# Designing a nanobody against a bacterial M15 family peptidase

The target is a bacterial M15 family peptidase, with this sequence: MPTRSLSDAVKELADAYSMASLAYMMTYPNAPQPFVTCVYRTTEEQLELYAQGRTKPGKILTQLKSGSKHNTKPSRAIDIAFRLAGGGLTWDKKHFINFAEIIKSMNPAVKWGGDWKKFKDYPHFEI

The starting nanobody, numbered sequentially like the target, is: QVQLVESGGGLVQPGGSLRLSCVASGFISPFTIMNWFRQAPGKEREFVAGVLFLVNLIYYADSVKGRFTVSRDDAKNTVYLQMNSLKPEDTGVYYCKRLDLKTKESLWGQGTQVTVSS

In silico complex, binder last:
């Protein structure tokens, strides 16, 4: 099972996320708040994710069969969504744009999947 | 129109100190991020340190942690960068950059030269 603990991420990335989450909450107190959905996953889990939309049904979610920044310990990547007040999650693009602006401003070494030119991955942040 | 003016640069020997100022003309909202960047000749601008005004959250690049300190004087609309234990590697033009998280407006200052040389 993929992990969701920041303790599984590279410390610089975990610290950047934690600072950016606080800044986001203070800037957008009435918006859905960031929620970590994935930190570490195994190469086998990565292969299963890659199969979607190729050998298994569904939408293509990754261009990487292996070698994802999620596949190392500590992980060099985190994925997020945004938690609604009622307990559900949202992937509305505007929240990712706002969060990305904050985290990149606080640590420019952090790269956002929404800035990629081809296959955009809005939930994804890496170092 | 808001403008940013950096000052306090100069020539200093290794191990020395300088304090840079970034003075804003006009209203600075609490949703302001004020960052310091530097640029050595032939290199890209690199992040140094910054502050989110709303909660005074201060953060630093690893290369300057423990040597540089960010502070503010809101009455003067000024952000400072206290640079201690300066090294030749700290040489460059130092810029402040303002980003307002609500309006998305950003603005660069003109820069101030810092030279660390024996």

All structures and binding changes here are a model's predictions, not measurements.

## 1. p.Leu54Tyr + p.Lys104Gln

In the binder, CDR2's Leu54 rests on target Met26, while CDR3's Lys104 hydrogen-bonds to target Tyr28 and Asn98 and forms a salt bridge with Glu101. Can tyrosine and glutamine take over? The predicted loss against the starting design, our reference, is large, with no reliable pose. Glutamine cannot form the salt bridge, but either substitution could be responsible.

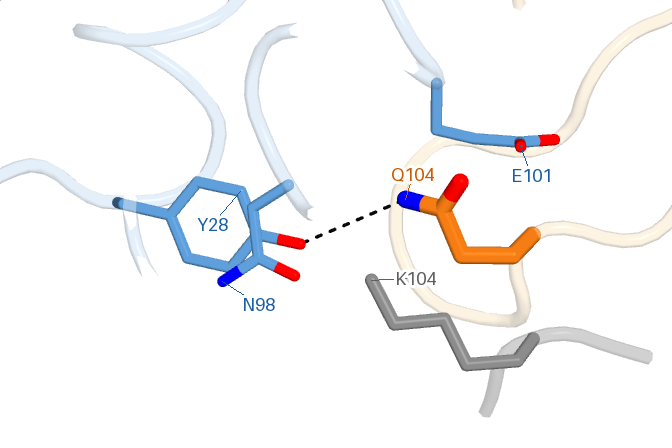
The p.Lys104Gln site with target Tyr28, Asn98 and Glu101, showing the old side chain in gray, the new in orange and the target in blue. Throughout, dashed lines are the polar contacts of just the one model drawn; the description keeps to bonds found in a majority of the models.

## 2. p.Lys104His

Can histidine replace Lys104 against target Tyr28, Asn98 and Glu101? It is predicted to be damaging, and the binder's placement becomes uncertain. Shorter and mostly uncharged, histidine probably cannot reproduce lysine's polar network.

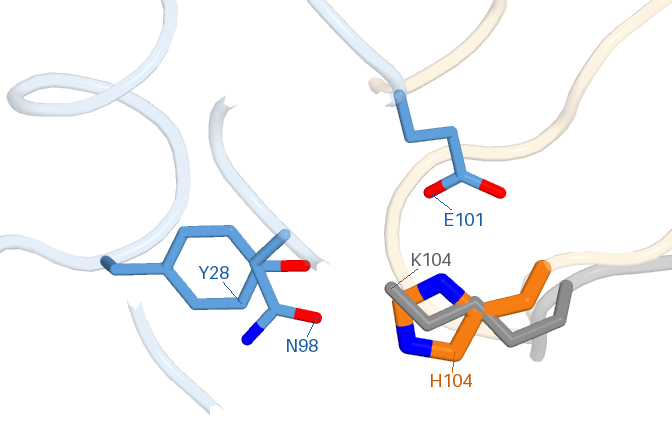
The p.Lys104His site with target Tyr28, Asn98 and Glu101.

## 3. p.Lys102Arg

CDR3's Lys102 lies against target Thr27 and hydrogen-bonds to its backbone. Does another positive residue serve as well? The result is a predicted loss. Charge is conserved, and without a dependable pose the cause is unclear.

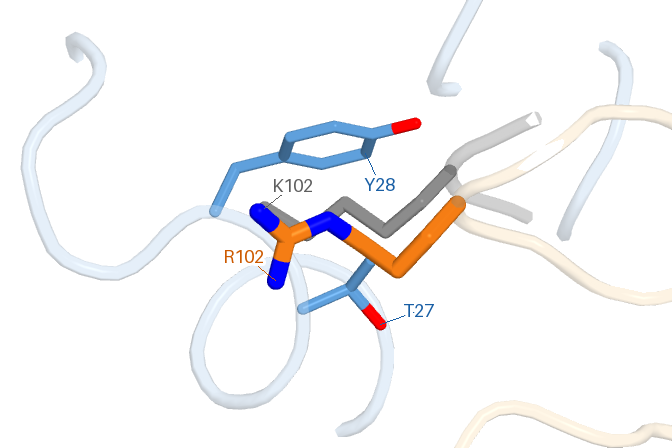
The p.Lys102Arg site with target Thr27 and Tyr28.

## 4. p.Leu52Asp

CDR2's Leu52 contacts target Ala23 and Met106. What does a negative charge do here? It is predicted to be severely damaging, leaving no trustworthy pose. Burying a carboxylate against these nonpolar side chains would likely cost it water without offering a partner.

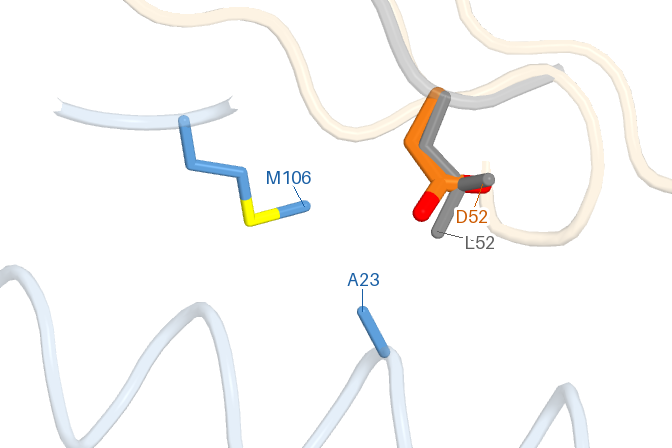
The p.Leu52Asp variant laid onto the reference pose, with target Ala23 and Met106.

## 5. p.Leu101Met

CDR3's Leu101 touches target Thr27 and Ile102, and its backbone hydrogen-bonds to target Tyr28. Is methionine an equivalent? A predicted loss follows, with the complex unresolved. Both residues are hydrophobic, so leucine's branched shape may be what matters.

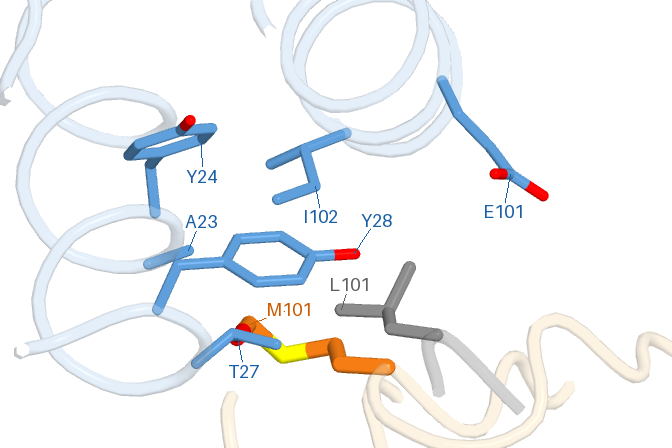
The p.Leu101Met site with target Thr27, Tyr28, Ile102 and their neighbors.

## 6. p.Val55Gly + p.Leu57Ile

In CDR2, Val55 leans on target Met26, and Leu57 on target Met19 and Met106. What happens when one side chain is removed and the other reshaped? The predicted gain is large, and this design becomes the reference. Gly55 only grazes Met26, while Ile57 adds target Leu22 and Ala23 to its position's contacts. Glycine may let the loop settle against that helix, though this pair alone cannot assign credit.

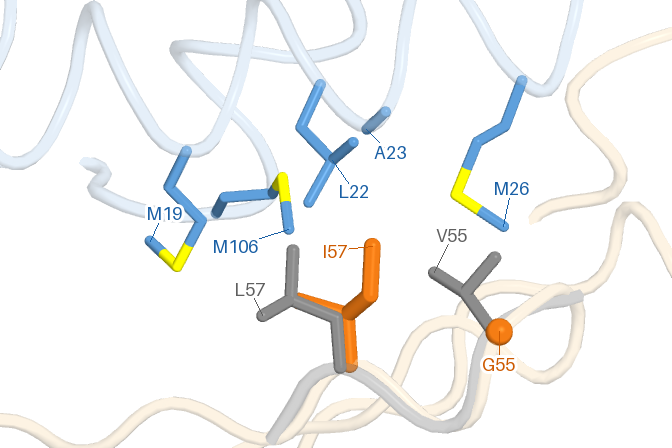
The p.Val55Gly + p.Leu57Ile sites with target Met19, Leu22, Ala23, Met26 and Met106.

## 7. p.Leu54Met + p.Leu101Ala

Binder Leu54 meets target Met26, and binder Leu101 now contacts target Thr27, Glu101 and Ile102, keeping its backbone bond to Tyr28. How do methionine and alanine fare? They bring a large predicted loss and no credible pose. Alanine could leave a gap at position 101, although Met54 may contribute.

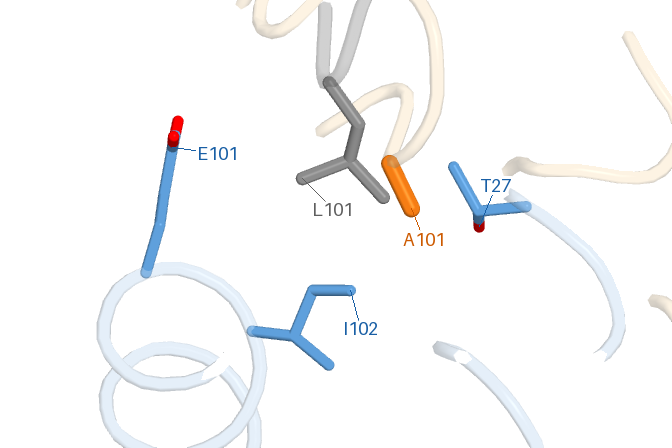
The p.Leu101Ala site with target Thr27, Glu101 and Ile102.

## 8. p.Leu54Ser + p.Ile57Leu

Binder Leu54 covers target Met26, while binder Ile57 spans target Met19, Leu22, Ala23 and Met106. What follows from a small polar residue and a return to leucine? The pair is predicted to be tolerated, and the reference stays. Ser54 scarcely reaches Met26, and Leu57 keeps all those contacts except Met106. The effects could both be small, or could cancel.

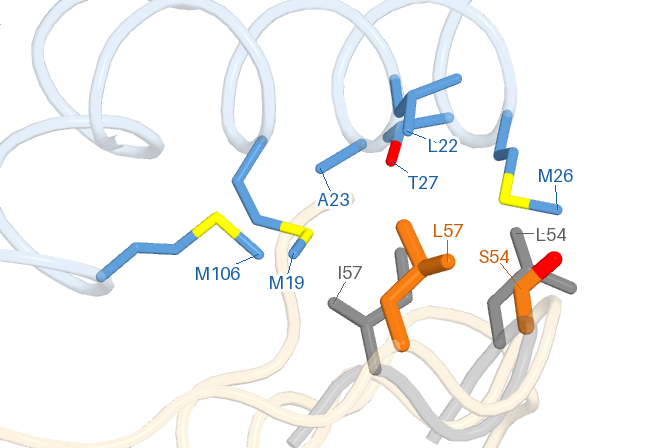
The p.Leu54Ser + p.Ile57Leu sites with target Met19, Leu22, Ala23, Met26 and Met106.

## 9. p.Leu101Phe

Can an aromatic ring take binder Leu101's place among target Thr27, Glu101 and Ile102? The model predicts a heavy loss and cannot place the binder with confidence. The ring is probably too bulky or rigid for this space.

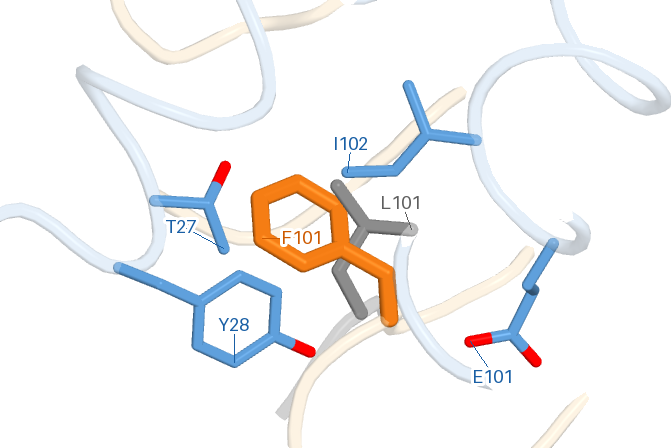
The p.Leu101Phe variant laid onto the reference pose, with target Thr27, Tyr28, Glu101 and Ile102.

## 10. p.Ile57Leu

Binder Ile57 sits against target Met19, Leu22, Ala23 and Met106. What does leucine do alone? It is predicted to be advantageous and enters the reference. Leu57 touches the same residues, while binder Tyr59 loses target Met19, so the contacts do not explain the gain. With the original leucine restored, design 6's gain points to Gly55. Ser54 probably offset leucine's benefit in design 8.

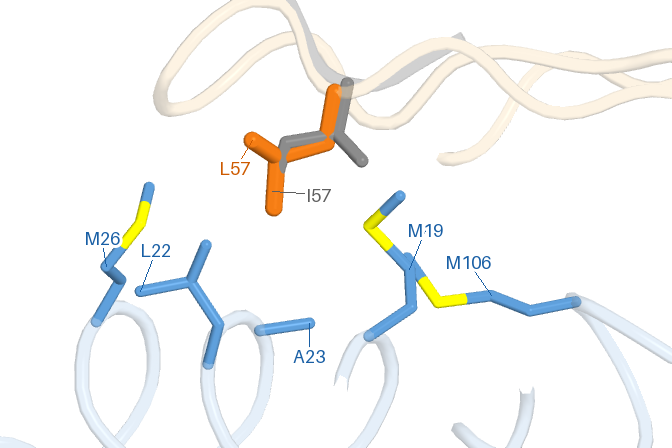
The p.Ile57Leu site with target Met19, Leu22, Ala23, Met26 and Met106.

## 11. p.Ile58His + p.Lys102Arg

CDR2's Ile58 just brushes target Met19, and binder Lys102 here rests on target Thr27 and Tyr28. How does the interface respond to histidine and arginine? The outcome is a predicted loss. His58 stays peripheral, while Arg102 keeps Tyr28 but leaves Thr27. That lost contact may matter, though neither substitution is isolated here.

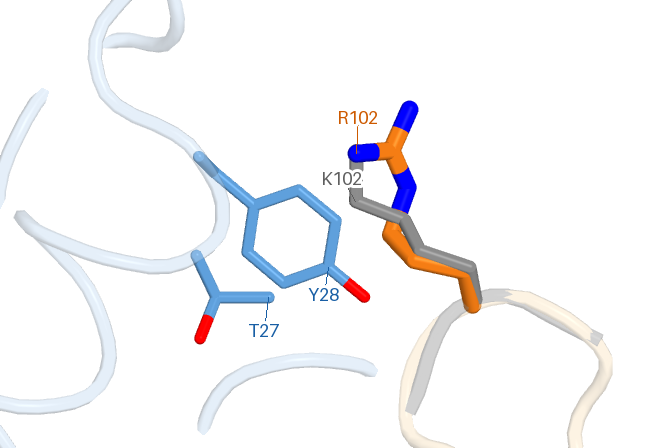
The p.Lys102Arg site with target Thr27 and Tyr28.

## 12. p.Leu101Tyr

Binder Leu101 adjoins target Thr27, Glu101 and Ile102, with a backbone bond to Tyr28. Does a ring bearing a hydroxyl suit these surroundings? Tyrosine is predicted to be strongly damaging, and no convincing pose emerges. As with phenylalanine, crowding is a plausible cause.

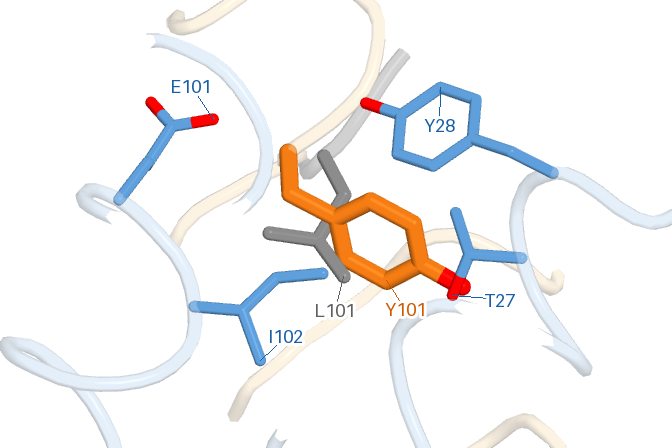
The p.Leu101Tyr variant laid onto the reference pose, with target Thr27, Tyr28, Glu101 and Ile102.

## 13. p.Phe31Gln + p.Asn35Leu

In CDR1, Phe31 lies on target Thr27, and Asn35 hydrogen-bonds to the backbone of target Ser105. What if polar and nonpolar trade places? The predicted loss is large and the pose uncertain. Glutamine gives up the aromatic surface and leucine's side chain cannot hydrogen-bond, so either could be the cause.

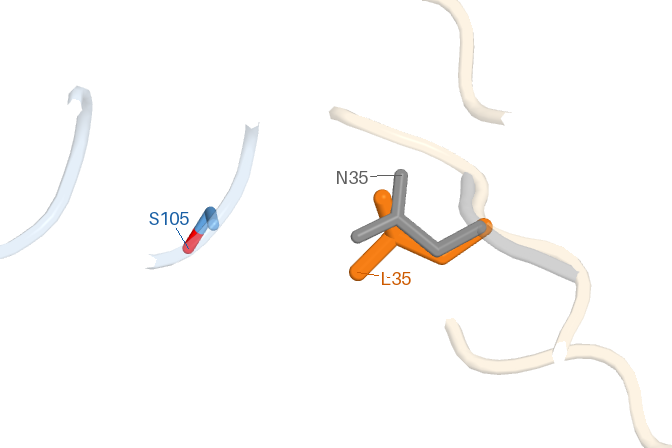
The variant carrying p.Asn35Leu laid onto the reference pose, with target Ser105.

## 14. p.Leu57Ile + p.Tyr59Phe

Binder Leu57 contacts target Met19, Leu22, Ala23 and Met106, and CDR2's Tyr59 also touches Met106. Are two conservative substitutions interchangeable with the originals? Together they give a steep predicted loss, without a reliable pose. Ile57 alone was a milder disadvantage, which suggests that removing tyrosine's hydroxyl adds to the cost.

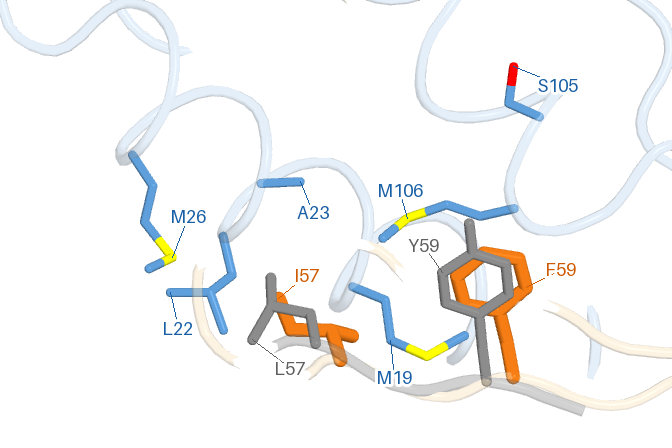
The p.Leu57Ile + p.Tyr59Phe sites with target Met19, Leu22, Ala23 and Met106.

## 15. p.Leu52Phe

Binder Leu52 sits between target Ala23 and Met106. Is there room for a ring? Phenylalanine yields a predicted gain and is carried into the reference. It keeps both contacts and reaches target Met26, probably filling the nonpolar patch more completely. Elsewhere, binder Ile33 picks up target Ser105, and binder Leu101 lets go of target Glu101.

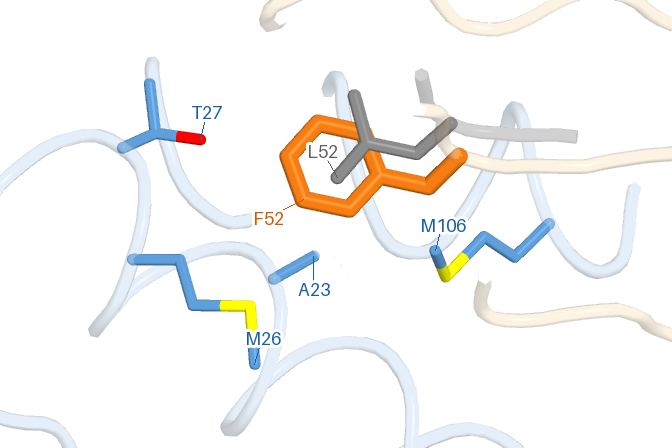
The p.Leu52Phe site with target Ala23, Met26, Thr27 and Met106.

## 16. p.Tyr59Leu

Binder Tyr59 now rests on target Met19 and Met106. Can leucine do the same job? It is predicted to be very damaging, even though Leu59 keeps both contacts and adds target Asp15 and Ala16. Binder Phe52 loses target Met106, and the hydrogen bonds from binder Leu101 to target Tyr28 and binder Lys104 to target Asn98 disappear. Tyrosine may help hold the whole binder in position.

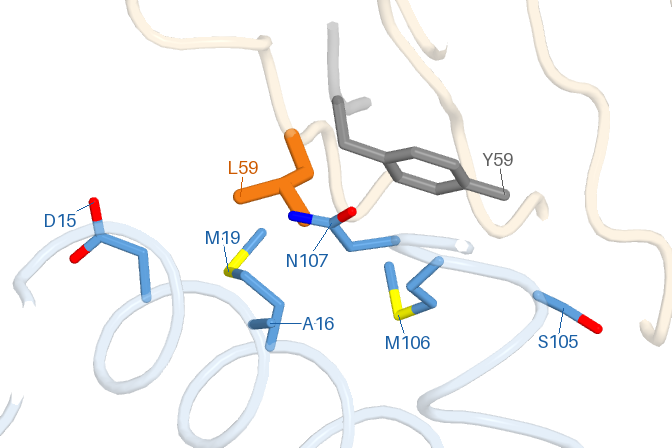
The p.Tyr59Leu site with target Asp15, Ala16, Met19 and Met106.

## 17. p.Lys102Arg

Binder Lys102 touches target Thr27 and hydrogen-bonds to its backbone. How does arginine fare in this reference? Predicted binding is essentially unchanged, so lysine stays. Arg102 preserves both interactions. Given design 3, its effect seems to depend on the surrounding sequence.

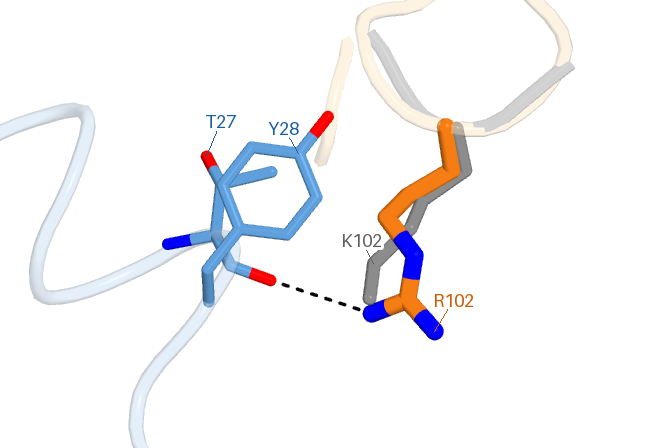
The p.Lys102Arg site with target Thr27 and Tyr28.

## 18. p.Leu54Ala

Binder Leu54 contacts target Met26. How much of its side chain is needed? Alanine is predicted to be tolerated, and the reference keeps leucine. Ala54 still touches Met26, so a methyl group may suffice here.

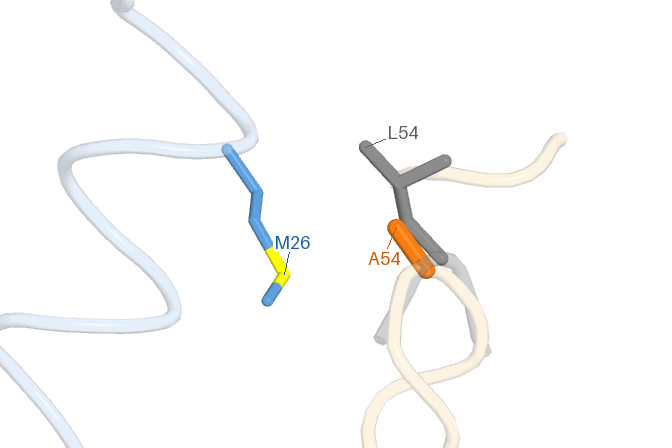
The p.Leu54Ala site with target Met26.

## What this target wants from a binder

The best design is design 15, which carries p.Leu52Phe + p.Val55Gly and shows a large predicted gain over the start, with a confidently modelled interface.

Its sequence is: QVQLVESGGGLVQPGGSLRLSCVASGFISPFTIMNWFRQAPGKEREFVAGVFFLGNLIYYADSVKGRFTVSRDDAKNTVYLQMNSLKPEDTGVYYCKRLDLKTKESLWGQGTQVTVSS

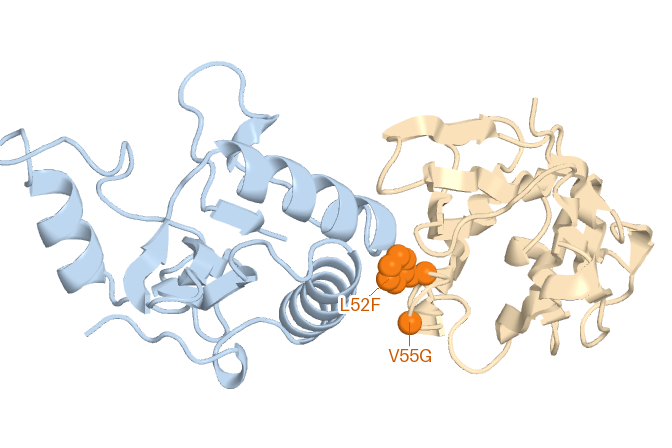
The final complex, with the target in pale blue, the binder in pale orange and side chains that differ from the start as orange spheres.

The predictions favor hydrophobic CDR2 side chains against the helical patch of target Met19, Leu22, Ala23, Met26 and Met106. That means phenylalanine at binder position 52, leucine over isoleucine at 57 and tyrosine at 59, with glycine at 55 perhaps helping the loop fit. Position 54 can be as small as alanine.

In CDR3, they favor Leu101 against target Thr27 and Ile102, and Lys104 for its long, charged reach to target Tyr28, Asn98 and Glu101. Arginine offers no predicted advantage over Lys102. In CDR1, Phe31 on target Thr27 and Asn35 at target Ser105 look worth keeping, though they were only changed together.

The predictions argue against aspartate at binder position 52, leucine at 59, methionine or aromatic rings at 101, and histidine at 104. Extra contacts at one position are no bargain if interactions elsewhere are lost.